# A nanobody against the HIN-200 domain of mouse Pyrin and HIN domain-containing protein 1

The surface that this nanobody covers, on the HIN-200 domain of mouse Pyrin and HIN domain-containing protein 1, consists mostly of loops, together with a short helical stretch.

Target sequence: NVPKEPSEENGHQQGSKKVMVLKVTEPFSYDVTEEKMFHATVATETEFFRVKVFDIVLKEKFIPNKVLTISNYVGCNGFINIYSASSVSEVNDGEPMNIPLSLRKSANRTPKINYLCSKKRGIFVNGVFTVCKKEEKWNYICYEIGDDTGMMEVEVYGRLTNIACNPGDKLRLICFKLIPDEEKAQLRSTTHSNMQVI

Starting nanobody: EVQLVESGGGVVQPGGSLRLSCAASGFALRPVNNYWYRQAAGIERELIARIKGDDKRKYVDSVKGRFTISRDNSENTMYLQMNSLRAEDTGLYYCAALGWTSSDEDYHYYWGQGTLVTVSS

Co-folded model of the target and the binder:
């Protein structure tokens, strides 16, 4: 059985972990001081993890299918946070890790909306969703996304409101916070969120 | 340090014009939404204009056609051009920017201290 959700670690971790890079985003500014970060998905042979990288020099090492050793990182809110280039080294041999296809597929899967609406705790959501409606407010945009299991609202704040997206488009969401609710669960952007119209 | 500073307020006769400026330091205006608010005596502060990072603009009905919001990214400064001023435009004008904190979960408004506009004969 493959995990359906990313594995979590908590707190400062001094040991090392050998991982393969599955996906990487382009760096983006997340702070008013224009500090940059990017997201990645990495895997061992049995688990996958979501990673926030706060030192953009590392973008040159985070290449899909490359194998890295990461150390001295912080587990926080379901993510592995990497703050320094010194925490990552390349594993340069001719033998890549064998990541099962089922694990790769699980790491890339978009959760169904009814699954998200049933959650009782806040999680961070990645996925590609169809946009059904758009309502532009003064200080955020409210989208309605839908699939064959239902619909839910997505609130988008800040710099992400500058991305042009219309009903009928597909929207890739990265690191959106699920706000659980018995009647009306929703997704909400945070400063570490990103999105892309496909 | 993040700071917004308004200038350009003053006394003007009805029908006159003023241009307000809002200079930002410690952050760039372009990637965030920028706003003008005003506050008349005895009334809650009201949003009157917004400019987004893609330069899309929005105004409340009472100022449409008379006020224009703009931004000069090279000077990191936002403006409010106010034409055909009326007595009811009198008030303290604030600029604001919707930015974010150093925490990964919070969006935050940054505010200026305001510049006074008085429209009187």
């Amino acid at each position: 059985n493959v995990p359906k959700e990313p594995s979590e670690e908590n707190g400062h971790q001094q040991g090392s972990k050998k991982v393969m890079v599955l996906k990487v985003t382009e760096p983006f500014s997340y702070d008013v001081t224009e500090e940059k970060m990017f997201h990645a998905t990495v895997a061992t042979e049995t688990e996958f993890f979501r990673v926030k990288v706060f030192d953009i020099v590392l973008k040159e090492k985070f290449i899909p299918n490359k194998v890295l050793t990461i150390s001295n990182y912080v587990g926080c809110n379901g993510f592995i946070n990497i703050y320094s280039a010194s925490s990552v080294s390349e594993v340069n041999d001719g033998e890549p890790m064998n990541i099962p296809l089922s694990l790769r597929k699980s790491a890339n899967r978009t959760p169904k909306i009814n699954y998200l609406c049933s959650k009782k705790r806040g999680i961070f959501v990645n996925g590609v969703f169809t946009v059904c409606k758009k309502e532009e407010k003064w200080n955020y945009i409210c989208y309605e996304i839908g699939d064959d299991t239902g619909m839910m609202e997505v609130e988008v704040y800040g710099r992400l409101t500058n991305i042009a997206c219309n009903p009928g488009d597909k929207l890739r969401l990265i690191c959106f916070k699920l706000i659980p609710d018995e009647e009306k669960a929703q997704l909400r952007s945070t400063t570490h969120s990103n999105m892309q119209v496909i | 340090e993040v700071q917004l500073v308004e200038s350009g307020g003053g006394v003007v006769q009805p029908g006159g014009s003023l241009r307000l400026s809002c200079a930002a330091s410690g952050f760039a205006l372009r990637p965030v939404n920028n706003y003008w608010y005003r506050q008349a005596a005895g009334i809650e502060r009201e949003l009157i204009a917004r400019i987004k990072g893609d330069d899309k603009r929005k105004y409340v009905d009472s100022v449409k056609g008379r006020f224009t919001i703009s931004r000069d990214n090279s000077e990191n400064t936002m403006y409010l051009q106010m034409n055909s001023l009326r007595a009811e435009d009198t008030g303290l004008y604030y600029c604001a920017a919707l930015g974010w904190t150093s925490s990964d979960e919070d969006y935050h408004y940054y505010w200026g201290q305001g510049t006074l506009v008085t429209v009187s004969s």

Residues are numbered sequentially along each chain, not by an antibody scheme. Every structure and effect reported here rests on computer prediction rather than measurement.

At the start, binder Leu47, Arg50, Lys58 and Val60 gather around target Trp138. The binder's second recognition loop, CDR2, forms salt bridges with target Glu136 and hydrogen bonds with the helical Thr161 and Asn162. In CDR1, Phe27 rests against target Val32, while CDR3 lays Trp100 and Tyr107 across several target loops.

Each variant is made from the reference, the best design so far, and compared with it.

## CDR3 and the surroundings of target Trp138

For the A28T/V32A/W100A/E105D variant, the predicted binding affinity declines. Binder Trp100 spans target Tyr30, Asp31, Val32, Arg159 and Thr191 in the reference, and hydrogen-bonds to the Tyr30 backbone, whereas the other edited residues make little or no contact. Alanine cannot cover that area, but the variant has no reliable pose, and no single edit can be blamed.

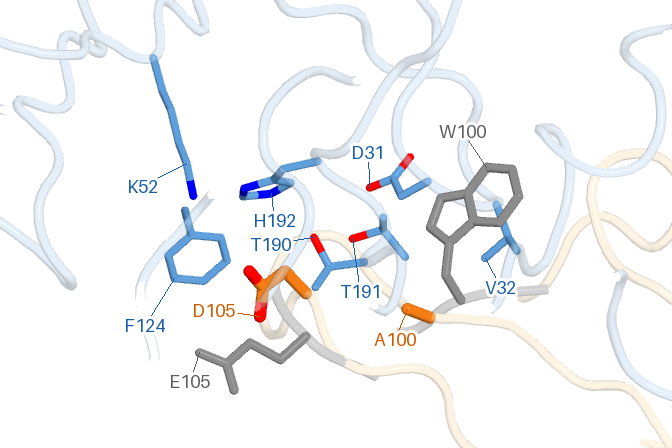
E105D and W100A near target Asp31, Val32, Lys52 and Thr191, with old side chains gray, new ones orange and target residues blue. Each close-up shows one of several predicted models, with close polar atoms joined by dashes; the text goes by what most predictions agree on, which may be fewer bonds.

The computed affinity of the P31D/K58L/L98H/W100L variant, set against the reference, comes out behind. Leucine cannot donate the hydrogen bond of binder Trp100, and K58L shortens a side chain lying against target Trp138. Two lightly engaged binder positions also turn polar. The new contacts are too uncertain to show which change matters.

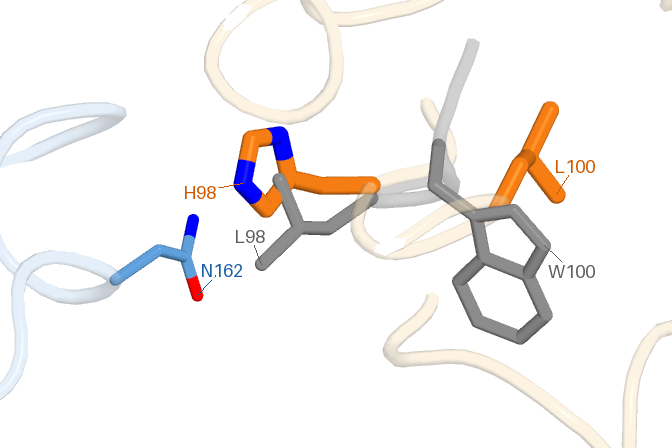
W100L and L98H with target Asn162, the old binder overlaid on the new pose.

With R50Y/G53F/S103Q, affinity for the target is expected to decrease. Binder Arg50 pairs with target Glu136 and leans on Trp138, and tyrosine lacks the charge for that pairing. Phenylalanine adds bulk where the backbone of binder Gly53 bonds to target Asn162. Either could be costly, though the variant cannot be placed with confidence.

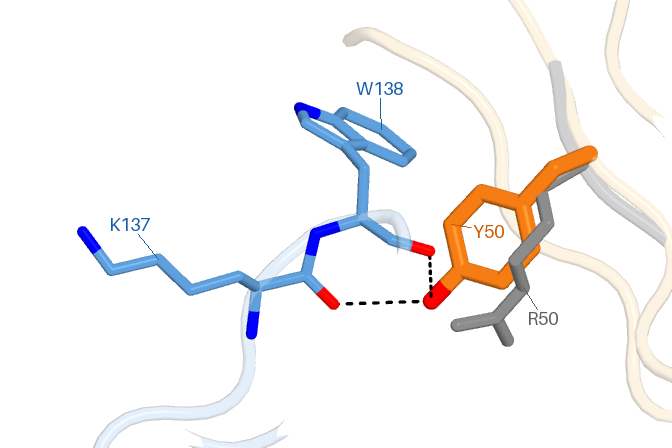
R50Y beside target Lys137 and Trp138, the old binder overlaid on the new pose.

## The target helix and its neighbouring loops

Versus the reference, the R30Y/N33L/G53L/Y107R variant is predicted to be the weaker binder. Binder Tyr107 lies over target Tyr157, Gly158, Thr190 and Thr191, hydrogen-bonding to their backbone at 157 and 190. A flexible, charged arginine may replace that ring poorly, and binder position 53 again gains bulk. No dependable pose is available to test either idea.

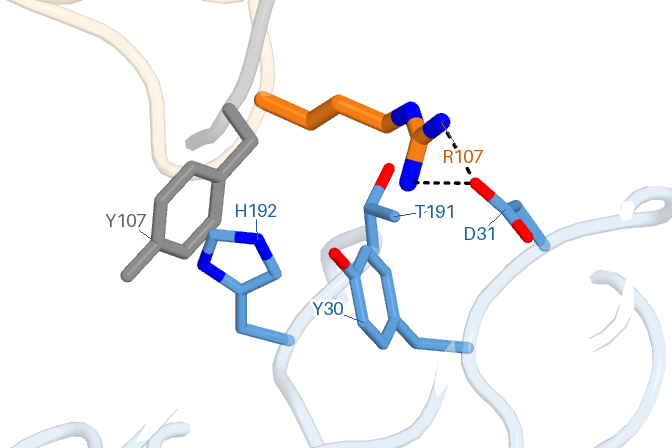
Y107R with target Tyr30, Asp31, Thr191 and His192, the old binder overlaid on the new pose.

In this model, D54S/L98F/E105D appears to leave the nanobody worse at binding the target. The original residues only graze the surface: binder Asp54 at target Asn162, binder Leu98 at target Asn139 and Gly158, and binder Glu105 around target Thr190. These faint contacts do not explain the decline, and the new pose is unresolved.

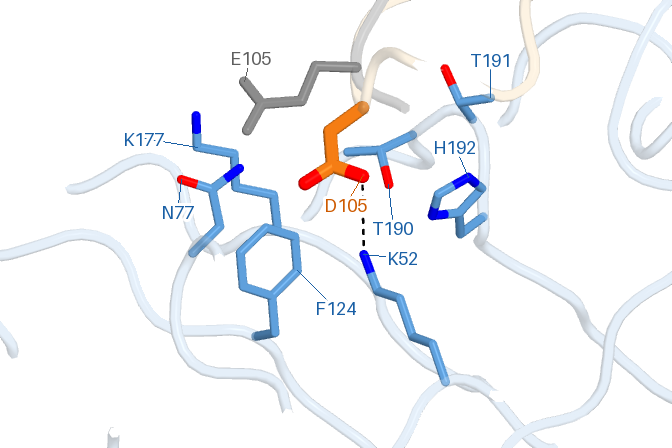
E105D near target Lys52, Phe124, Thr190 and His192.

For the N33D/D54N/W100T variant, the predicted affinity improves, and it becomes the reference. Binder Asn54 now sits against target Asn162 and hydrogen-bonds to it, perhaps because an amide, unlike aspartate, can donate as well as accept. Binder Thr100 keeps only the contact with target Thr191, and binder Asp33 brushes target Thr161.

Elsewhere, binder Pro31 meets target Glu34, and binder Arg50 and Lys52 gain hydrogen bonds to the target's Trp138 backbone and Thr161, respectively. Binder Gly53 loses its bond to target Asn162, as does binder Tyr107 to target Thr190. The tryptophan's broad footprint is evidently dispensable in this combination.

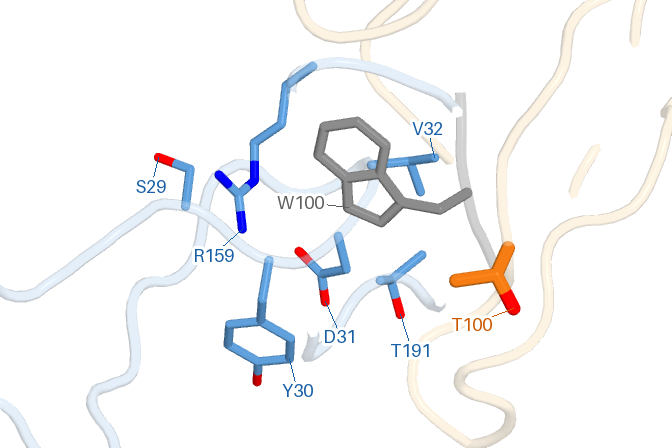
W100T among target Tyr30, Asp31, Val32, Arg159 and Thr191.

The modelled affinity of the A28T/G53S/T100A variant comes out ahead of the reference, and these edits are carried forward. Binder Ser53 hydrogen-bonds to target Asn162, where glycine no longer had a steady contact. Binder Ala100 still meets target Thr191, and binder Thr28 remains marginal at target Val32. The serine is a plausible source of the gain, since a small hydroxyl may fit where phenylalanine and leucine would crowd. Thr28 and Ala100 also occur in the unsuccessful first variant, so a losing combination does not condemn each member.

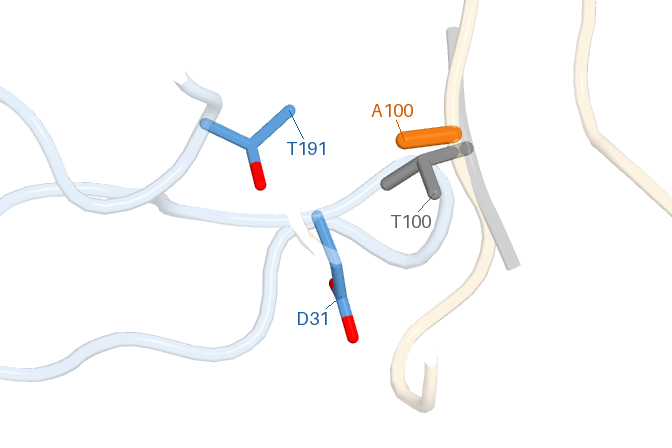
T100A beside target Asp31 and Thr191.

## CDR1 and the contacts around target Thr191

With T28N/Y35I/K58V/E105Y, affinity is expected to decrease sharply. In the current reference, binder Glu105 forms a salt bridge with target Lys52 and hydrogen bonds with target Thr190, Thr191 and His192. Tyrosine removes its charge. Shorter, branched side chains also replace binder Tyr35 and Lys58, which rest on target Asn139 and Trp138. Several supports may fail together, as no credible pose emerges.

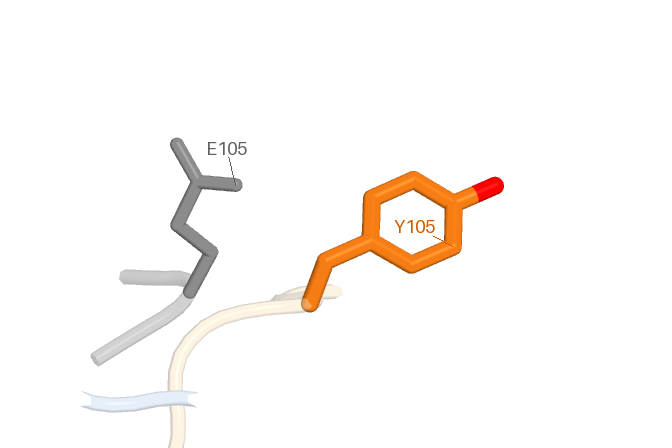
E105Y, the old binder overlaid on the new pose, with no target residue close enough to be drawn.

Versus the reference, the T28M/P31N/Y35L/K58Y variant is predicted to be much the weaker binder. It replaces binder Pro31, which lies against target Val32 and Glu34, and again alters binder Tyr35 and Lys58. Its placement is uncertain, but a large loss with binder Glu105 intact casts suspicion on the positions edited in both variants.

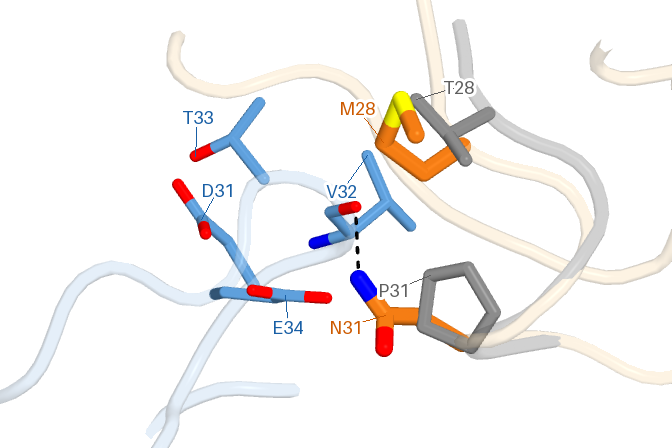
P31N and T28M along target Asp31, Val32, Thr33 and Glu34.

In this model, D33N/N34M/R57K/S102P appears to leave the nanobody far worse at binding. Binder Asp33 and Ser102 only skim target Thr161 and Asp31, and the other two residues have no steady partner. The contacts do not explain the loss; altered loop shape is possible, but there is no trustworthy pose to confirm it.

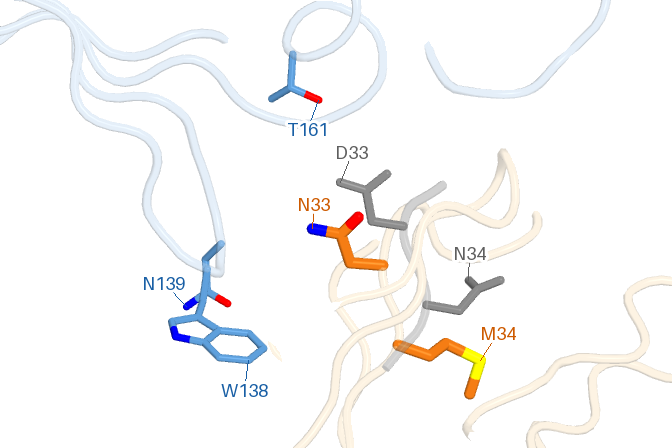
D33N and N34M near target Trp138, Asn139 and Thr161.

For the P31L/V32A/K56D/E105D variant, the computed affinity improves, making it the new reference. Binder Leu31 reaches target Thr33 as well as Val32 and Glu34, and binder Ala32 settles against target Val32, which the larger valine hardly met. Binder Asp105 keeps the salt bridge to target Lys52 and the backbone bonds to Thr191, although the hydrogen bonds to Thr190 and His192 disappear. Binder Asp56 has no steady contact. A closer nonpolar fit of CDR1 is a reasonable explanation.

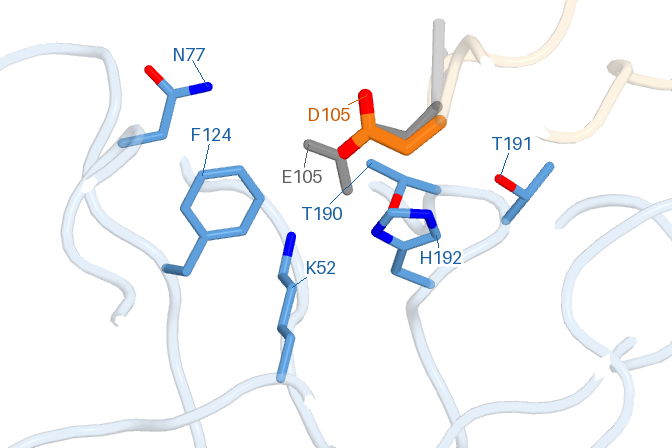
E105D facing target Lys52, Thr190, Thr191 and His192.

The predicted affinity of the L31P/A100T/S102P/D105E variant, set against the reference, comes out far behind. Binder Pro31 retains only target Val32, and that valine loses both its packing with binder Phe27 and its backbone hydrogen bond with binder Thr28. Binder Lys52 also releases the backbone of target Thr161. Binder Thr100 still meets target Thr191, and a new bond from binder Glu105 to target His192 does not rescue the variant.

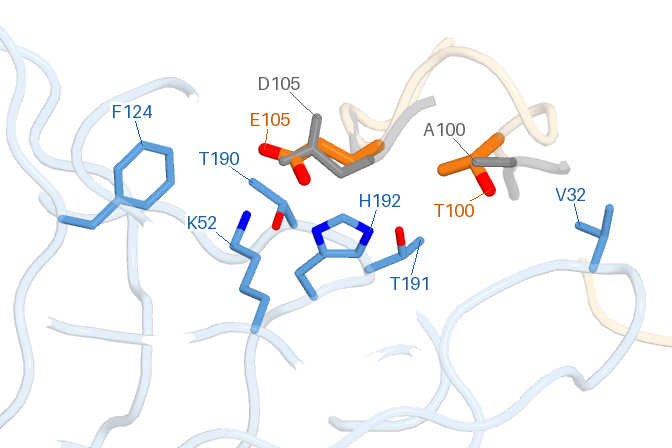
D105E and A100T with target Val32, Lys52, Thr191 and His192.

With A32V/S102P/Y109Q, affinity is expected to stay about level, and the reference stands. Binder Gln109 loses the tyrosine's hydrogen bond to target Asn139, while binder Tyr107 gains one to target Asp31, possibly compensating. The same contacts of binder Phe27, Thr28 and Lys52 vanish as in the preceding variant. Neither those losses nor Pro102 therefore seems enough to explain that fall, which points toward the edits at binder positions 31, 100 or 105.

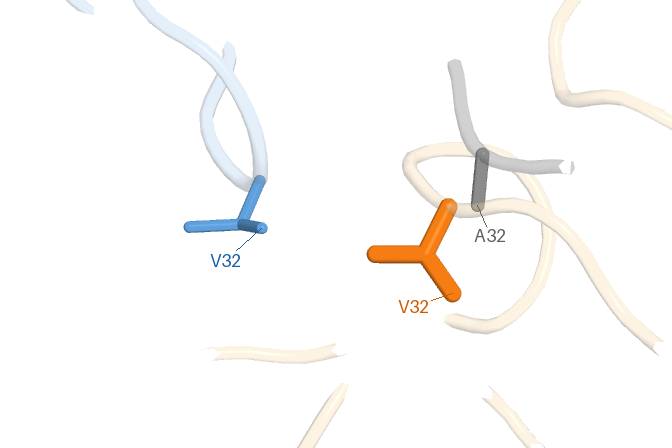
The binder's A32V edit beside target Val32.

## CDR2 and the target loop bearing Trp138 and Asn139

Versus the reference, the S53G/N54D/A100W variant is predicted to be by far the weaker binder. It restores three starting residues, replacing the serine and asparagine that hydrogen-bond to target Asn162 and returning a bulky ring where alanine meets target Thr191. No reliable pose results. The trio matters collectively, but lost bonds cannot be separated from possible crowding.

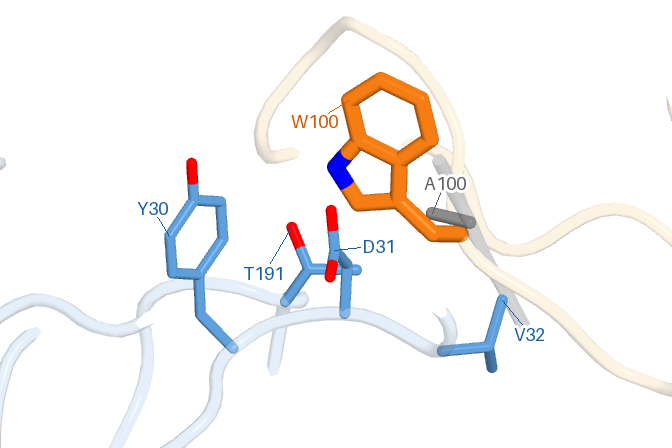
A100W near target Tyr30, Asp31, Val32 and Thr191.

In this model, T28L/Y35I/K58M/D104G appears to leave the nanobody much worse at binding. Binder Leu28 lacks the backbone bond to target Val32, binder Ile35 scarcely reaches target Asn139, and binder Met58 has no steady contact with target Trp138. Binder Arg50 also stops packing against that tryptophan, and binder Lys52 loses its bonds to target Thr161, although binder Tyr37 gains one to target Asn139. Every variant replacing Tyr35 and Lys58 fares badly, suggesting that they help seat this target loop, but binder position 28 always changes with them.

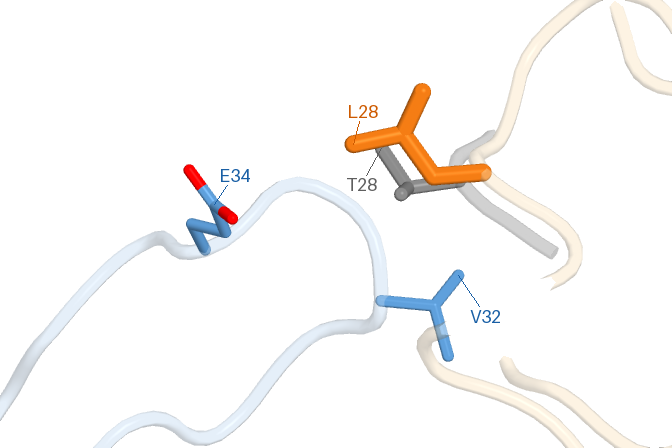
T28L beside target Val32 and Glu34.

## CDR3 opposite target Lys52 and His192

For the L31P/D55G/S102P/D105E variant, the predicted affinity declines. Binder Glu105 adds hydrogen bonds to target Thr190 and His192, and binder Gly55 has no steady partner. Binder Pro31 again gives up target Thr33 and Glu34, while binder Phe27 and Thr28 lose their hold on target Val32. Both variants that restore Pro31 lose ground, consistent with leucine fitting this loop better.

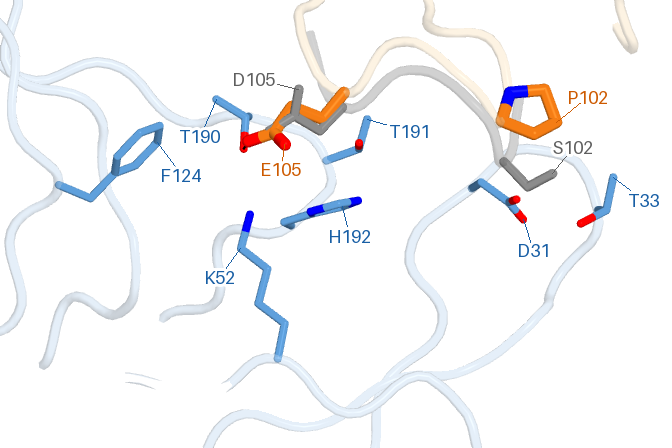
D105E and S102P with target Asp31, Thr33, Lys52, Thr190 and His192.

The computed affinity of the Y59W/T101S/D105E variant comes out about even with the reference, which is retained. Binder Trp59 only brushes target Trp138, as tyrosine does, and binder Ser101 makes no steady contact. Binder Glu105 keeps the salt bridge and adds a bond to target His192, while binder Arg30 loses its salt bridge to target Glu34. Either acid seems acceptable at 105, which strengthens the case against L31P in the earlier losses.

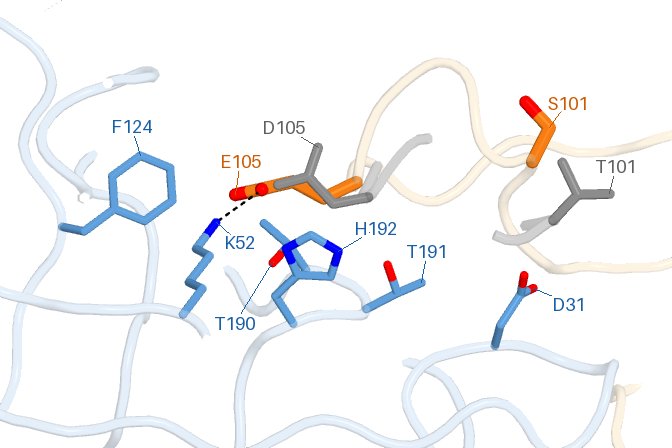
D105E and T101S near target Asp31, Lys52, Phe124 and His192.

## The interface as a whole

The best design is the P31L/V32A/K56D/E105D variant, which differs from the start by A28T/P31L/V32A/N33D/G53S/D54N/K56D/W100A/E105D. It is predicted to bind far better than the starting nanobody, with moderate confidence in the modelled interface.

Final nanobody: EVQLVESGGGVVQPGGSLRLSCAASGFTLRLADNYWYRQAAGIERELIARIKSNDDRKYVDSVKGRFTISRDNSENTMYLQMNSLRAEDTGLYYCAALGATSSDDDYHYYWGQGTLVTVSS

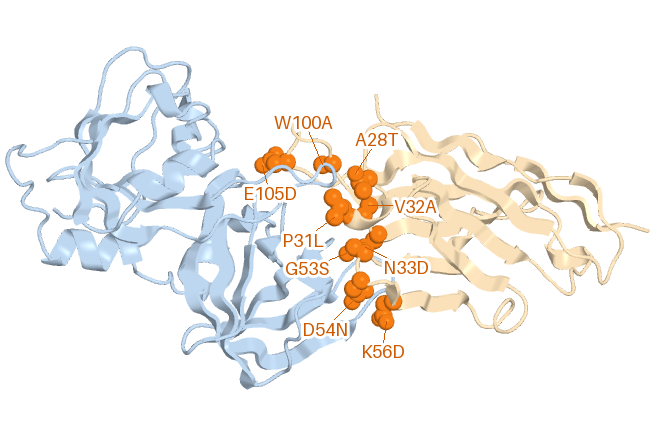
The final complex, with the target pale blue, the binder pale orange and side chains that differ from the start as orange spheres.

The predictions favor a binder that engages several patches at once, although individual preferences are inferred from grouped edits. Target Val32 to Glu34 suits the nonpolar binder residues Phe27, Leu31 and Ala32, flanked by a backbone bond from Thr28 and a salt bridge from Arg30. Target Thr161 and Asn162 suit hydrogen-bonding partners, supplied by binder Lys52, Ser53 and Asn54. Target Trp138 is held by binder Leu47 and Val60 and the long side chains of Arg50 and Lys58, while binder Tyr35 covers target Asn139.

In CDR3, the favored arrangement is a small residue at 100 against target Thr191, an acid at 105 for target Lys52, Asp106 for target Lys177, and the Tyr107 ring over target Tyr157 and Thr190. The predictions argue against bulk at binder position 53, a return to proline at 31, and combinations that replace binder Tyr35 and Lys58 or remove Arg50, Tyr107 or the charge at 105.